Scientist: The target is ATP synthase F1 subunit epsilon: MFLEIVTPEKTLYSKEIKYVKVPGSDGQFGVLKDHAPIISTLEKGQIKVVEIDDTEELFDVKGGVIEILKNNIIILLKL

The starting binder is a nanobody: EVQVVESGGGLVQPGGSLRLSCAASGFSISGSNVFLGWYRQAPGNQHERVAIIFSSGFALYPDSVKGRFTISRDNAKNTGYLQMNSLKSEDTAVYYCAAYRLDGEIQQYWGQGTQVTVSS

The predicted pose of the binder on its target:
């Protein structure tokens, strides 16, 4: 699945990944391949990304929005 | 009341062009906490994102439309646009404009959709 993390001004991350875990409004939740479509608010917290080669990345965020459509994920970060 | 209204859909031949409009009211599309998106849905499919534009003018496109579709906006008219060139039959869908406002929570506003049909 493909993940983009963006601000209103630029792309911060753009890679094919295994999964991403996000600070949803009801707690952290993970996104795997073939996740149901969702648009949801993110709280302040950490985004954890696991890349195809098992590299882990962490992003500290103030909040934002996640959109999941098929295997395409975009995270729009709050300024 | 915050709303967006799409227009400009229609019937066009393969290789043709259309320009869709997204008229916004009740908010400014130039706000730093605002972004606009264009989505499409063909029968039996889920929504597909085809463009996003931010107040900065920064825009993103999926590979399926990159180079053929251009999102833009006119701040003076408070209107977003989707220029669609080199249309293919696979572009046939209902096209929706969506506005997102991030004021502590996300507020999303969807238009009713406009039909685009690409057929010979």

Where is the site?

Colleague: It centers on target residues Glu4 to Thr11 and Gly64 to Leu79, mostly strands, with Pro37 to Leu42 alongside. Numbering is sequential along each chain, not an antibody scheme. Every structure and binding effect here is computed, not measured.

Scientist: The first step pairs the binder mutations F35Y in CDR1 and L102R in CDR3. What do the old residues touch?

Colleague: That is unknown, since the starting design cannot be placed reliably. The pair is computed to be unfavorable. Its placement is also uncertain, so contacts offer no explanation.

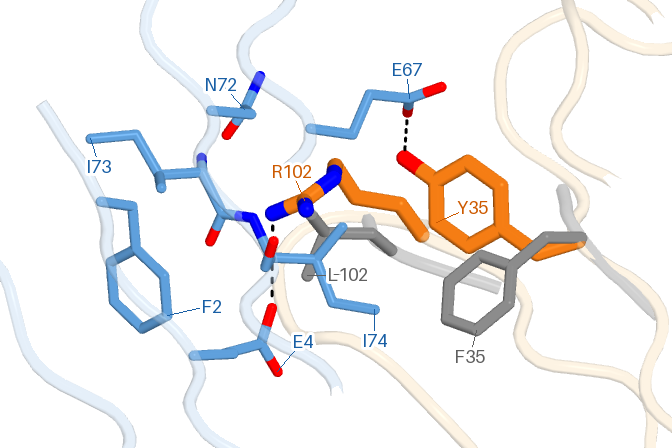
F35Y and L102R overlaid near target Glu4, Glu67 and Ile74, with old side chains gray, new ones orange and target residues blue. Throughout, dashed lines are the polar contacts of just the one model drawn; the text follows the consensus of the predictions, so the two can differ.

Scientist: What about N33Q, in CDR1 of the starting design?

Colleague: The predicted effect is strongly positive, making this the incumbent, the best design so far and the base for further steps. A defined pose appears, with Gln33 against target Pro8 and Leu79, hydrogen bonding to the latter's backbone. The extra methylene probably brings the amide within reach.

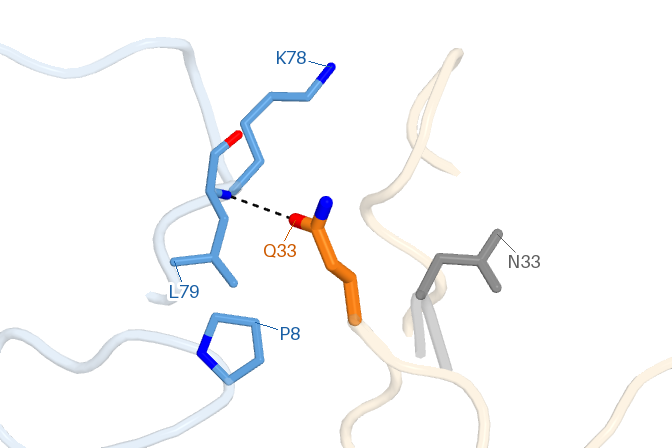
N33Q beside target Pro8, Lys78 and Leu79.

Scientist: And S55V in CDR2?

Colleague: Ser55 rests on target Pro8, their backbones hydrogen bonded. The variant is expected to be a weaker binder. Valine keeps these contacts, so they don't explain why.

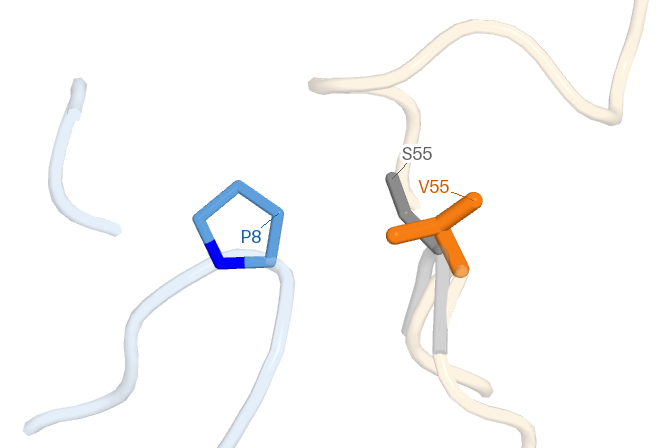
S55V beside target Pro8.

Scientist: What does I52Y do?

Colleague: Ile52, in CDR2, lies against target Leu76. The mutation is computed to be highly unfavorable. Tyrosine adds a hydrogen bond to target Glu67, but binder residues 54, 55 and 102 lose some packing, suggesting that the ring displaces its neighbors.

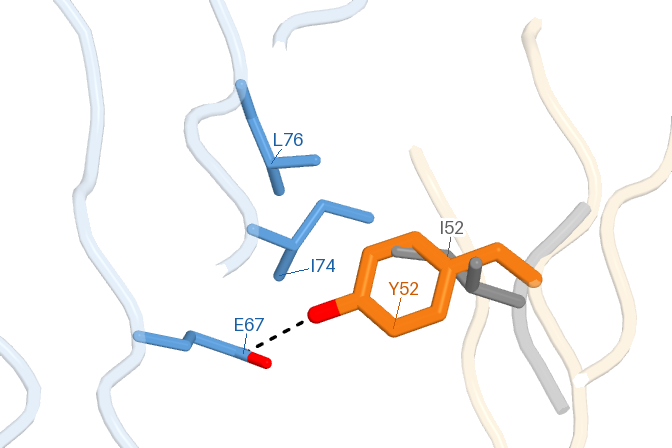
I52Y with target Glu67, Ile74 and Leu76.

Scientist: Suppose F35Y comes with S56Y?

Colleague: Phe35 covers target Val6, Thr7, Pro8 and Leu76, while Ser56 hydrogen bonds to the target backbone at Pro8 and Glu9. The predicted effect is strongly negative. Tyr35 gains hydrogen bonds to the target backbone, but Tyr56 loses serine's. Either mutation could be responsible.

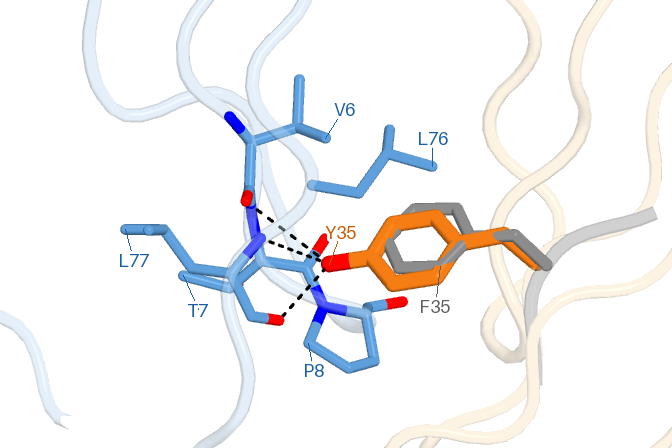
F35Y among target Val6, Thr7, Pro8, Leu76 and Leu77.

Scientist: How does I106V in CDR3 fare?

Colleague: Ile106 touches target Thr41 and Gly64. Predicted binding is essentially unchanged, so the incumbent stays. Valine keeps those contacts and adds target Lys78, so a smaller hydrophobe apparently suffices.

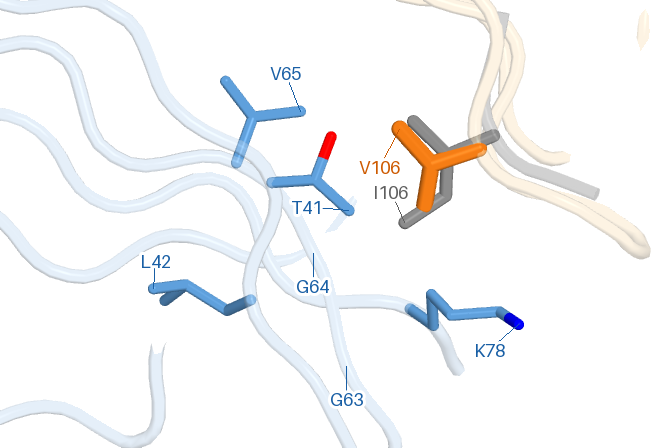
I106V near target Thr41, Gly64 and Lys78.

Scientist: And F58Q with D103E?

Colleague: Phe58 in CDR2 grazes target Thr11, and Asp103 in CDR3 has no lasting contact. This variant is expected to be a stronger binder, and both mutations carry forward. Gln58 hydrogen bonds to Thr11, binder Ile106 reaches target Lys78, and Glu103 stays unengaged. The new bond is a plausible cause, though neither mutation is isolated.

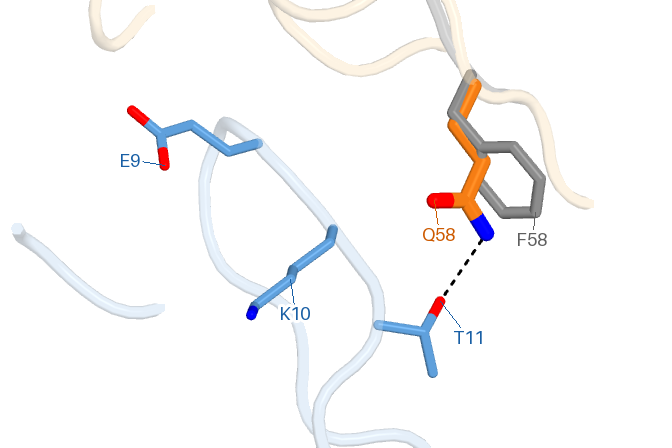
F58Q beside target Glu9, Lys10 and Thr11.

Scientist: What happens with S56K and L102E?

Colleague: Ser56 holds the target's Pro8–Glu9 backbone, and Leu102 lies along target Leu76, Leu77 and Lys78. Together they are computed to be very unfavorable. No reliable pose remains, perhaps because the new charges are costly to bury.

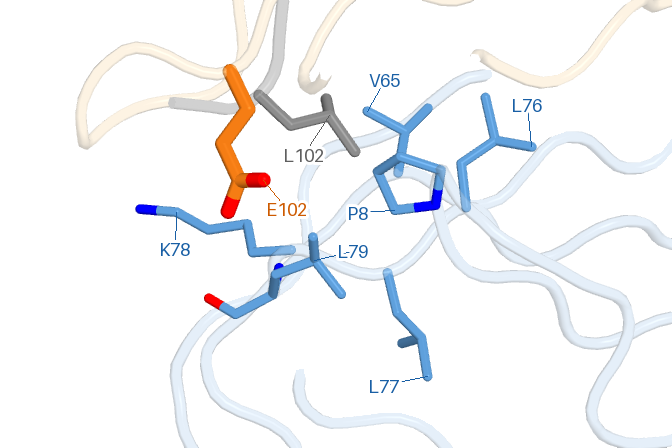
L102E overlaid near target Leu76, Leu77 and Lys78.

Scientist: What about Q33L?

Colleague: Gln33 touches target Pro8 and bonds to the Leu79 backbone. A much weaker binder is expected. Leucine keeps Pro8 but loses Leu79, which suggests that the amide anchors this loop.

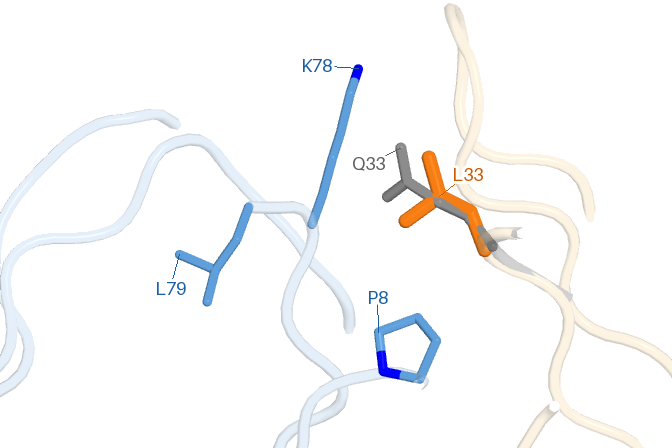
Q33L beside target Pro8 and Leu79.

Scientist: And S56Y with Y100F?

Colleague: Ser56 bonds to target Pro8 and Glu9. Tyr100, in CDR3, touches target Val65, Leu76 and Glu67, hydrogen bonding to the glutamate. The predicted effect is negative. Phe100, lacking the hydroxyl, loses Glu67, while Tyr56 keeps the Pro8 bond but not the Glu9 bond. Either loss may matter.

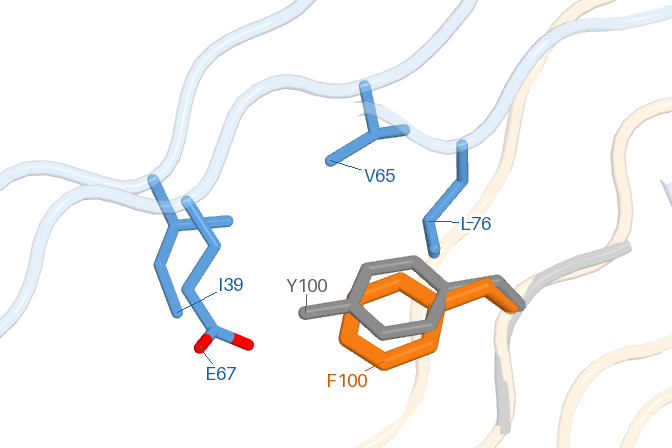
Y100F with target Val65, Glu67 and Leu76.

Scientist: How about F54Y with S55A?

Colleague: Phe54 meets target Val6, Pro8 and Lys10, and Ser55 meets Pro8. The pair is computed to be about neutral and is not kept. Those contacts persist, and Tyr54 adds a hydrogen bond to target Thr11, perhaps merely replacing one to water.

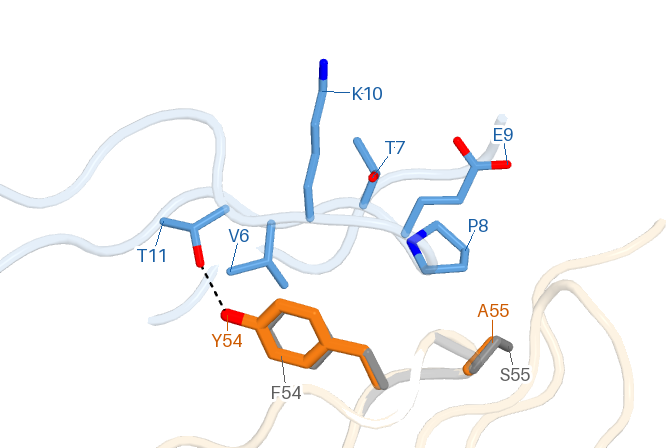
F54Y and S55A along target Val6 to Thr11.

Scientist: What do I106Q and Q108A do?

Colleague: Ile106 sits against target Thr41, Gly64 and Lys78, while Gln108 brushes target Ile39. Expected binding is much weaker. Gln106 retains only Thr41, which Ala108 skims, and binder Gly104 loses its backbone hydrogen bond to Lys78. A polar residue at 106 may unsettle CDR3, although Q108A could contribute.

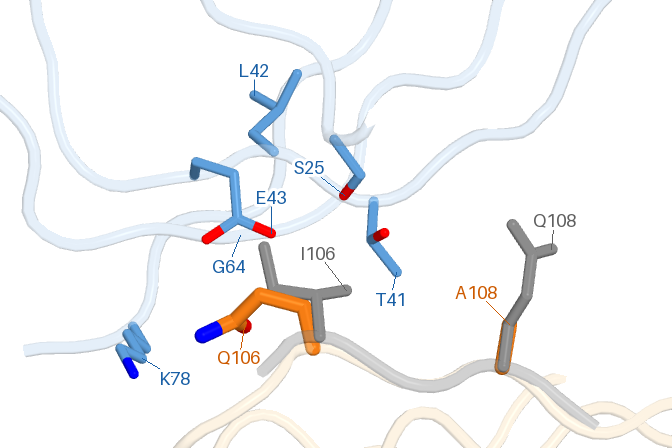
I106Q and Q108A overlaid near target Thr41, Gly64 and Lys78.

Scientist: And L102E alone?

Colleague: Leu102 covers target Leu76 to Lys78. The predicted effect is strongly negative. This mutation is enough to leave the pose uncertain, probably because a carboxylate suits that largely nonpolar surface poorly.

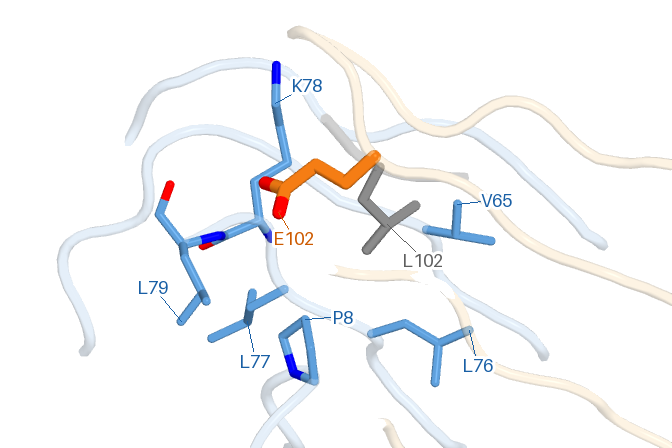
L102E overlaid near target Val65 and Leu76 to Leu79.

Scientist: How about F54L with S55A?

Colleague: Phe54 again meets target Val6, Pro8 and Lys10, with Ser55 on Pro8. The pair is computed to be favorable and joins the incumbent. Leu54 releases Pro8, Ala55 keeps its backbone bond, and binder Arg49 gains a salt bridge to target Glu4. The F54Y step also includes S55A, so leucine makes the difference between them, possibly by letting the binder settle closer.

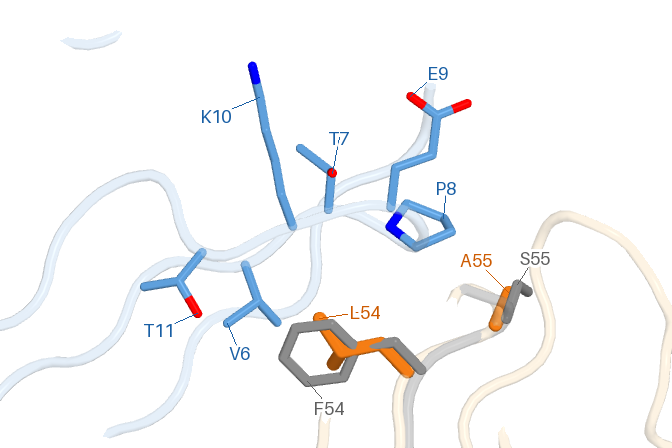
F54L and S55A along target Val6 to Thr11.

Scientist: What does L102E do in this incumbent?

Colleague: Leu102 still covers target Leu76 to Lys78. The variant is expected to be a far weaker binder. A pose survives, but Glu102 touches only Lys78, and binder Gln33 loses its bond to target Leu79. The nearby lysine apparently cannot compensate for lost hydrophobic packing.

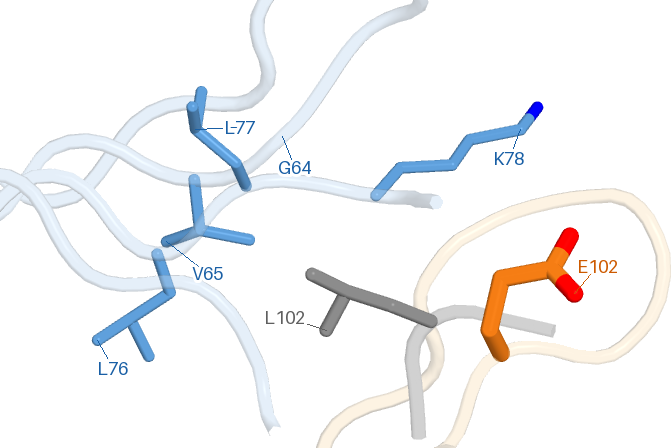
L102E with target Leu76, Leu77 and Lys78.

Scientist: And L54Y with Q58N?

Colleague: Leu54 touches target Val6 and Lys10, and Gln58 bonds to the side chain and backbone of target Thr11. Here the predicted effect is negative. Tyr54 bonds to Thr11, but Asn58 does not, and binder Arg49 loses target Glu4. Asparagine may be too short, the ring too bulky, or both.

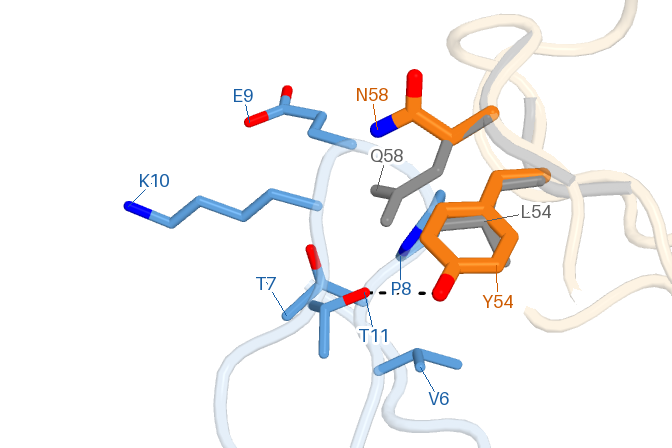
L54Y and Q58N along target Val6 to Thr11.

Scientist: What about S56Y with L60A?

Colleague: Ser56 bonds to target Pro8 and Glu9, while Leu60 only skims target Glu4, Val6, Thr11 and Ile74. The step is computed to be highly unfavorable, leaving no dependable pose. Every S56Y variant fares poorly, suggesting limited room there, but each carries another mutation.

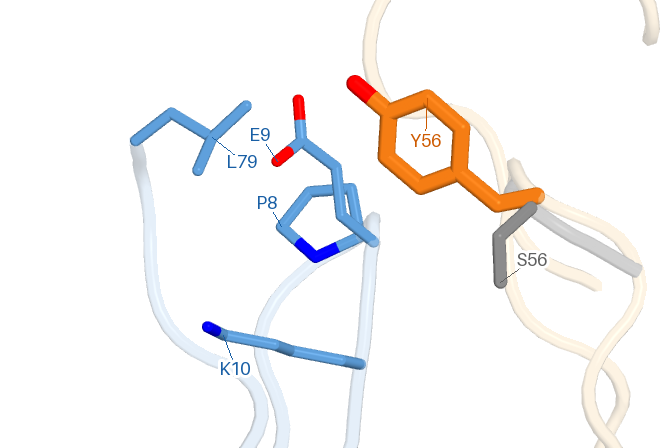
S56Y overlaid near target Pro8, Glu9 and Lys10.

Scientist: And F35M with L102P?

Colleague: Phe35 spans target Val6 to Pro8 and Leu76, and Leu102 spans target Leu76 to Lys78. A much weaker binder is expected. Met35 keeps only Pro8 and Leu76, and Pro102 makes no persistent contact. Thinner hydrophobic packing at either position could explain it.

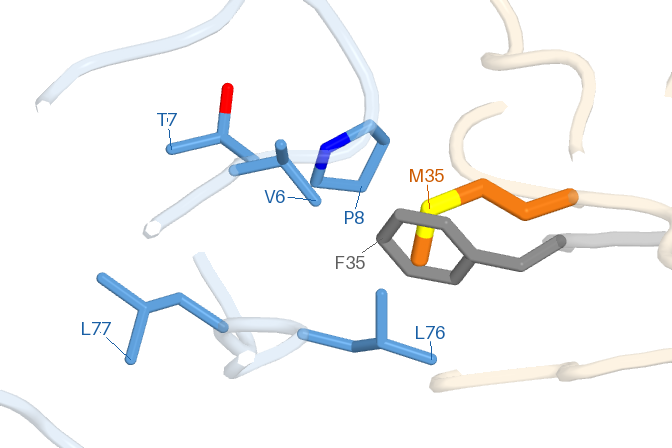
F35M among target Val6, Thr7, Pro8 and Leu76.

Scientist: What about Y100V with L102D?

Colleague: Tyr100 touches target Val65 and Leu76 and bonds to Glu67, while Leu102 covers target Leu76 to Lys78. The predicted effect is strongly negative. The binder cannot be placed reliably, plausibly because valine lacks tyrosine's reach and hydroxyl, and aspartate brings charge to a nonpolar patch.

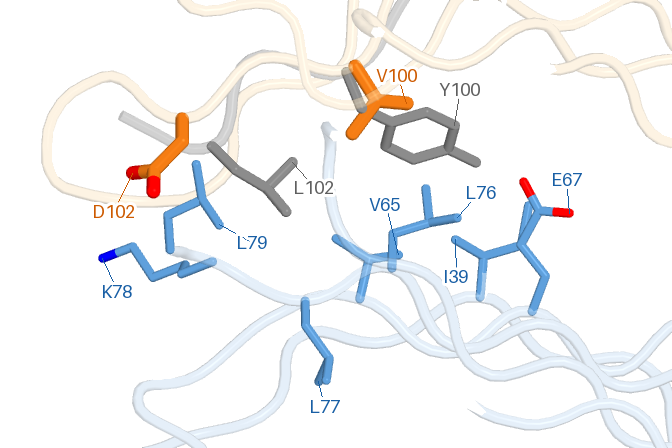
Y100V and L102D overlaid near target Val65, Glu67, Leu76 and Lys78.

Scientist: Which design is best overall?

Colleague: The one carrying N33Q, F54L, S55A, F58Q and D103E, which has a confidently modelled interface and is expected to bind far more strongly than the start: EVQVVESGGGLVQPGGSLRLSCAASGFSISGSQVFLGWYRQAPGNQHERVAIILASGQALYPDSVKGRFTISRDNAKNTGYLQMNSLKSEDTAVYYCAAYRLEGEIQQYWGQGTQVTVSS

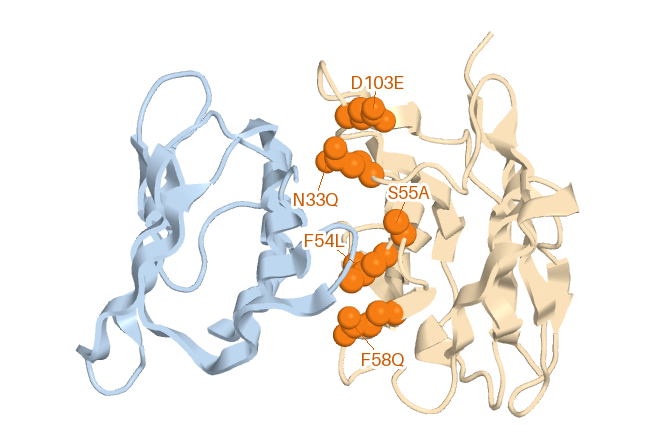
The final complex, with the target pale blue, the binder pale orange and mutated side chains as orange spheres.

Scientist: So what does this target want from a binder?

Colleague: The predictions favor a hydrophobic center, with binder Phe35, Ile52, Tyr100 and Leu102 around target Leu76. Flanking it, they favor leucine at binder position 54 against target Val6 and Lys10, and isoleucine or valine at 106 against target Thr41 and Gly64.

They also favor polar groups with enough reach: binder Gln33 to the target's Leu79 backbone, Gln58 to target Thr11, and the Tyr100 hydroxyl to target Glu67. Small residues at binder positions 55 and 56 suit the target's Pro8–Glu9 loop. The binder's framework adds modelled salt bridges, from Arg49 to target Glu4 and Glu67 and from Glu48 to target Lys70, though no step mutates those residues.

The predictions disfavor charge at binder position 102, most clearly glutamate, as well as tyrosine at 52, valine at 55, and leucine or asparagine at 33. An added hydrogen bond is not expected to help when it costs the packing around it.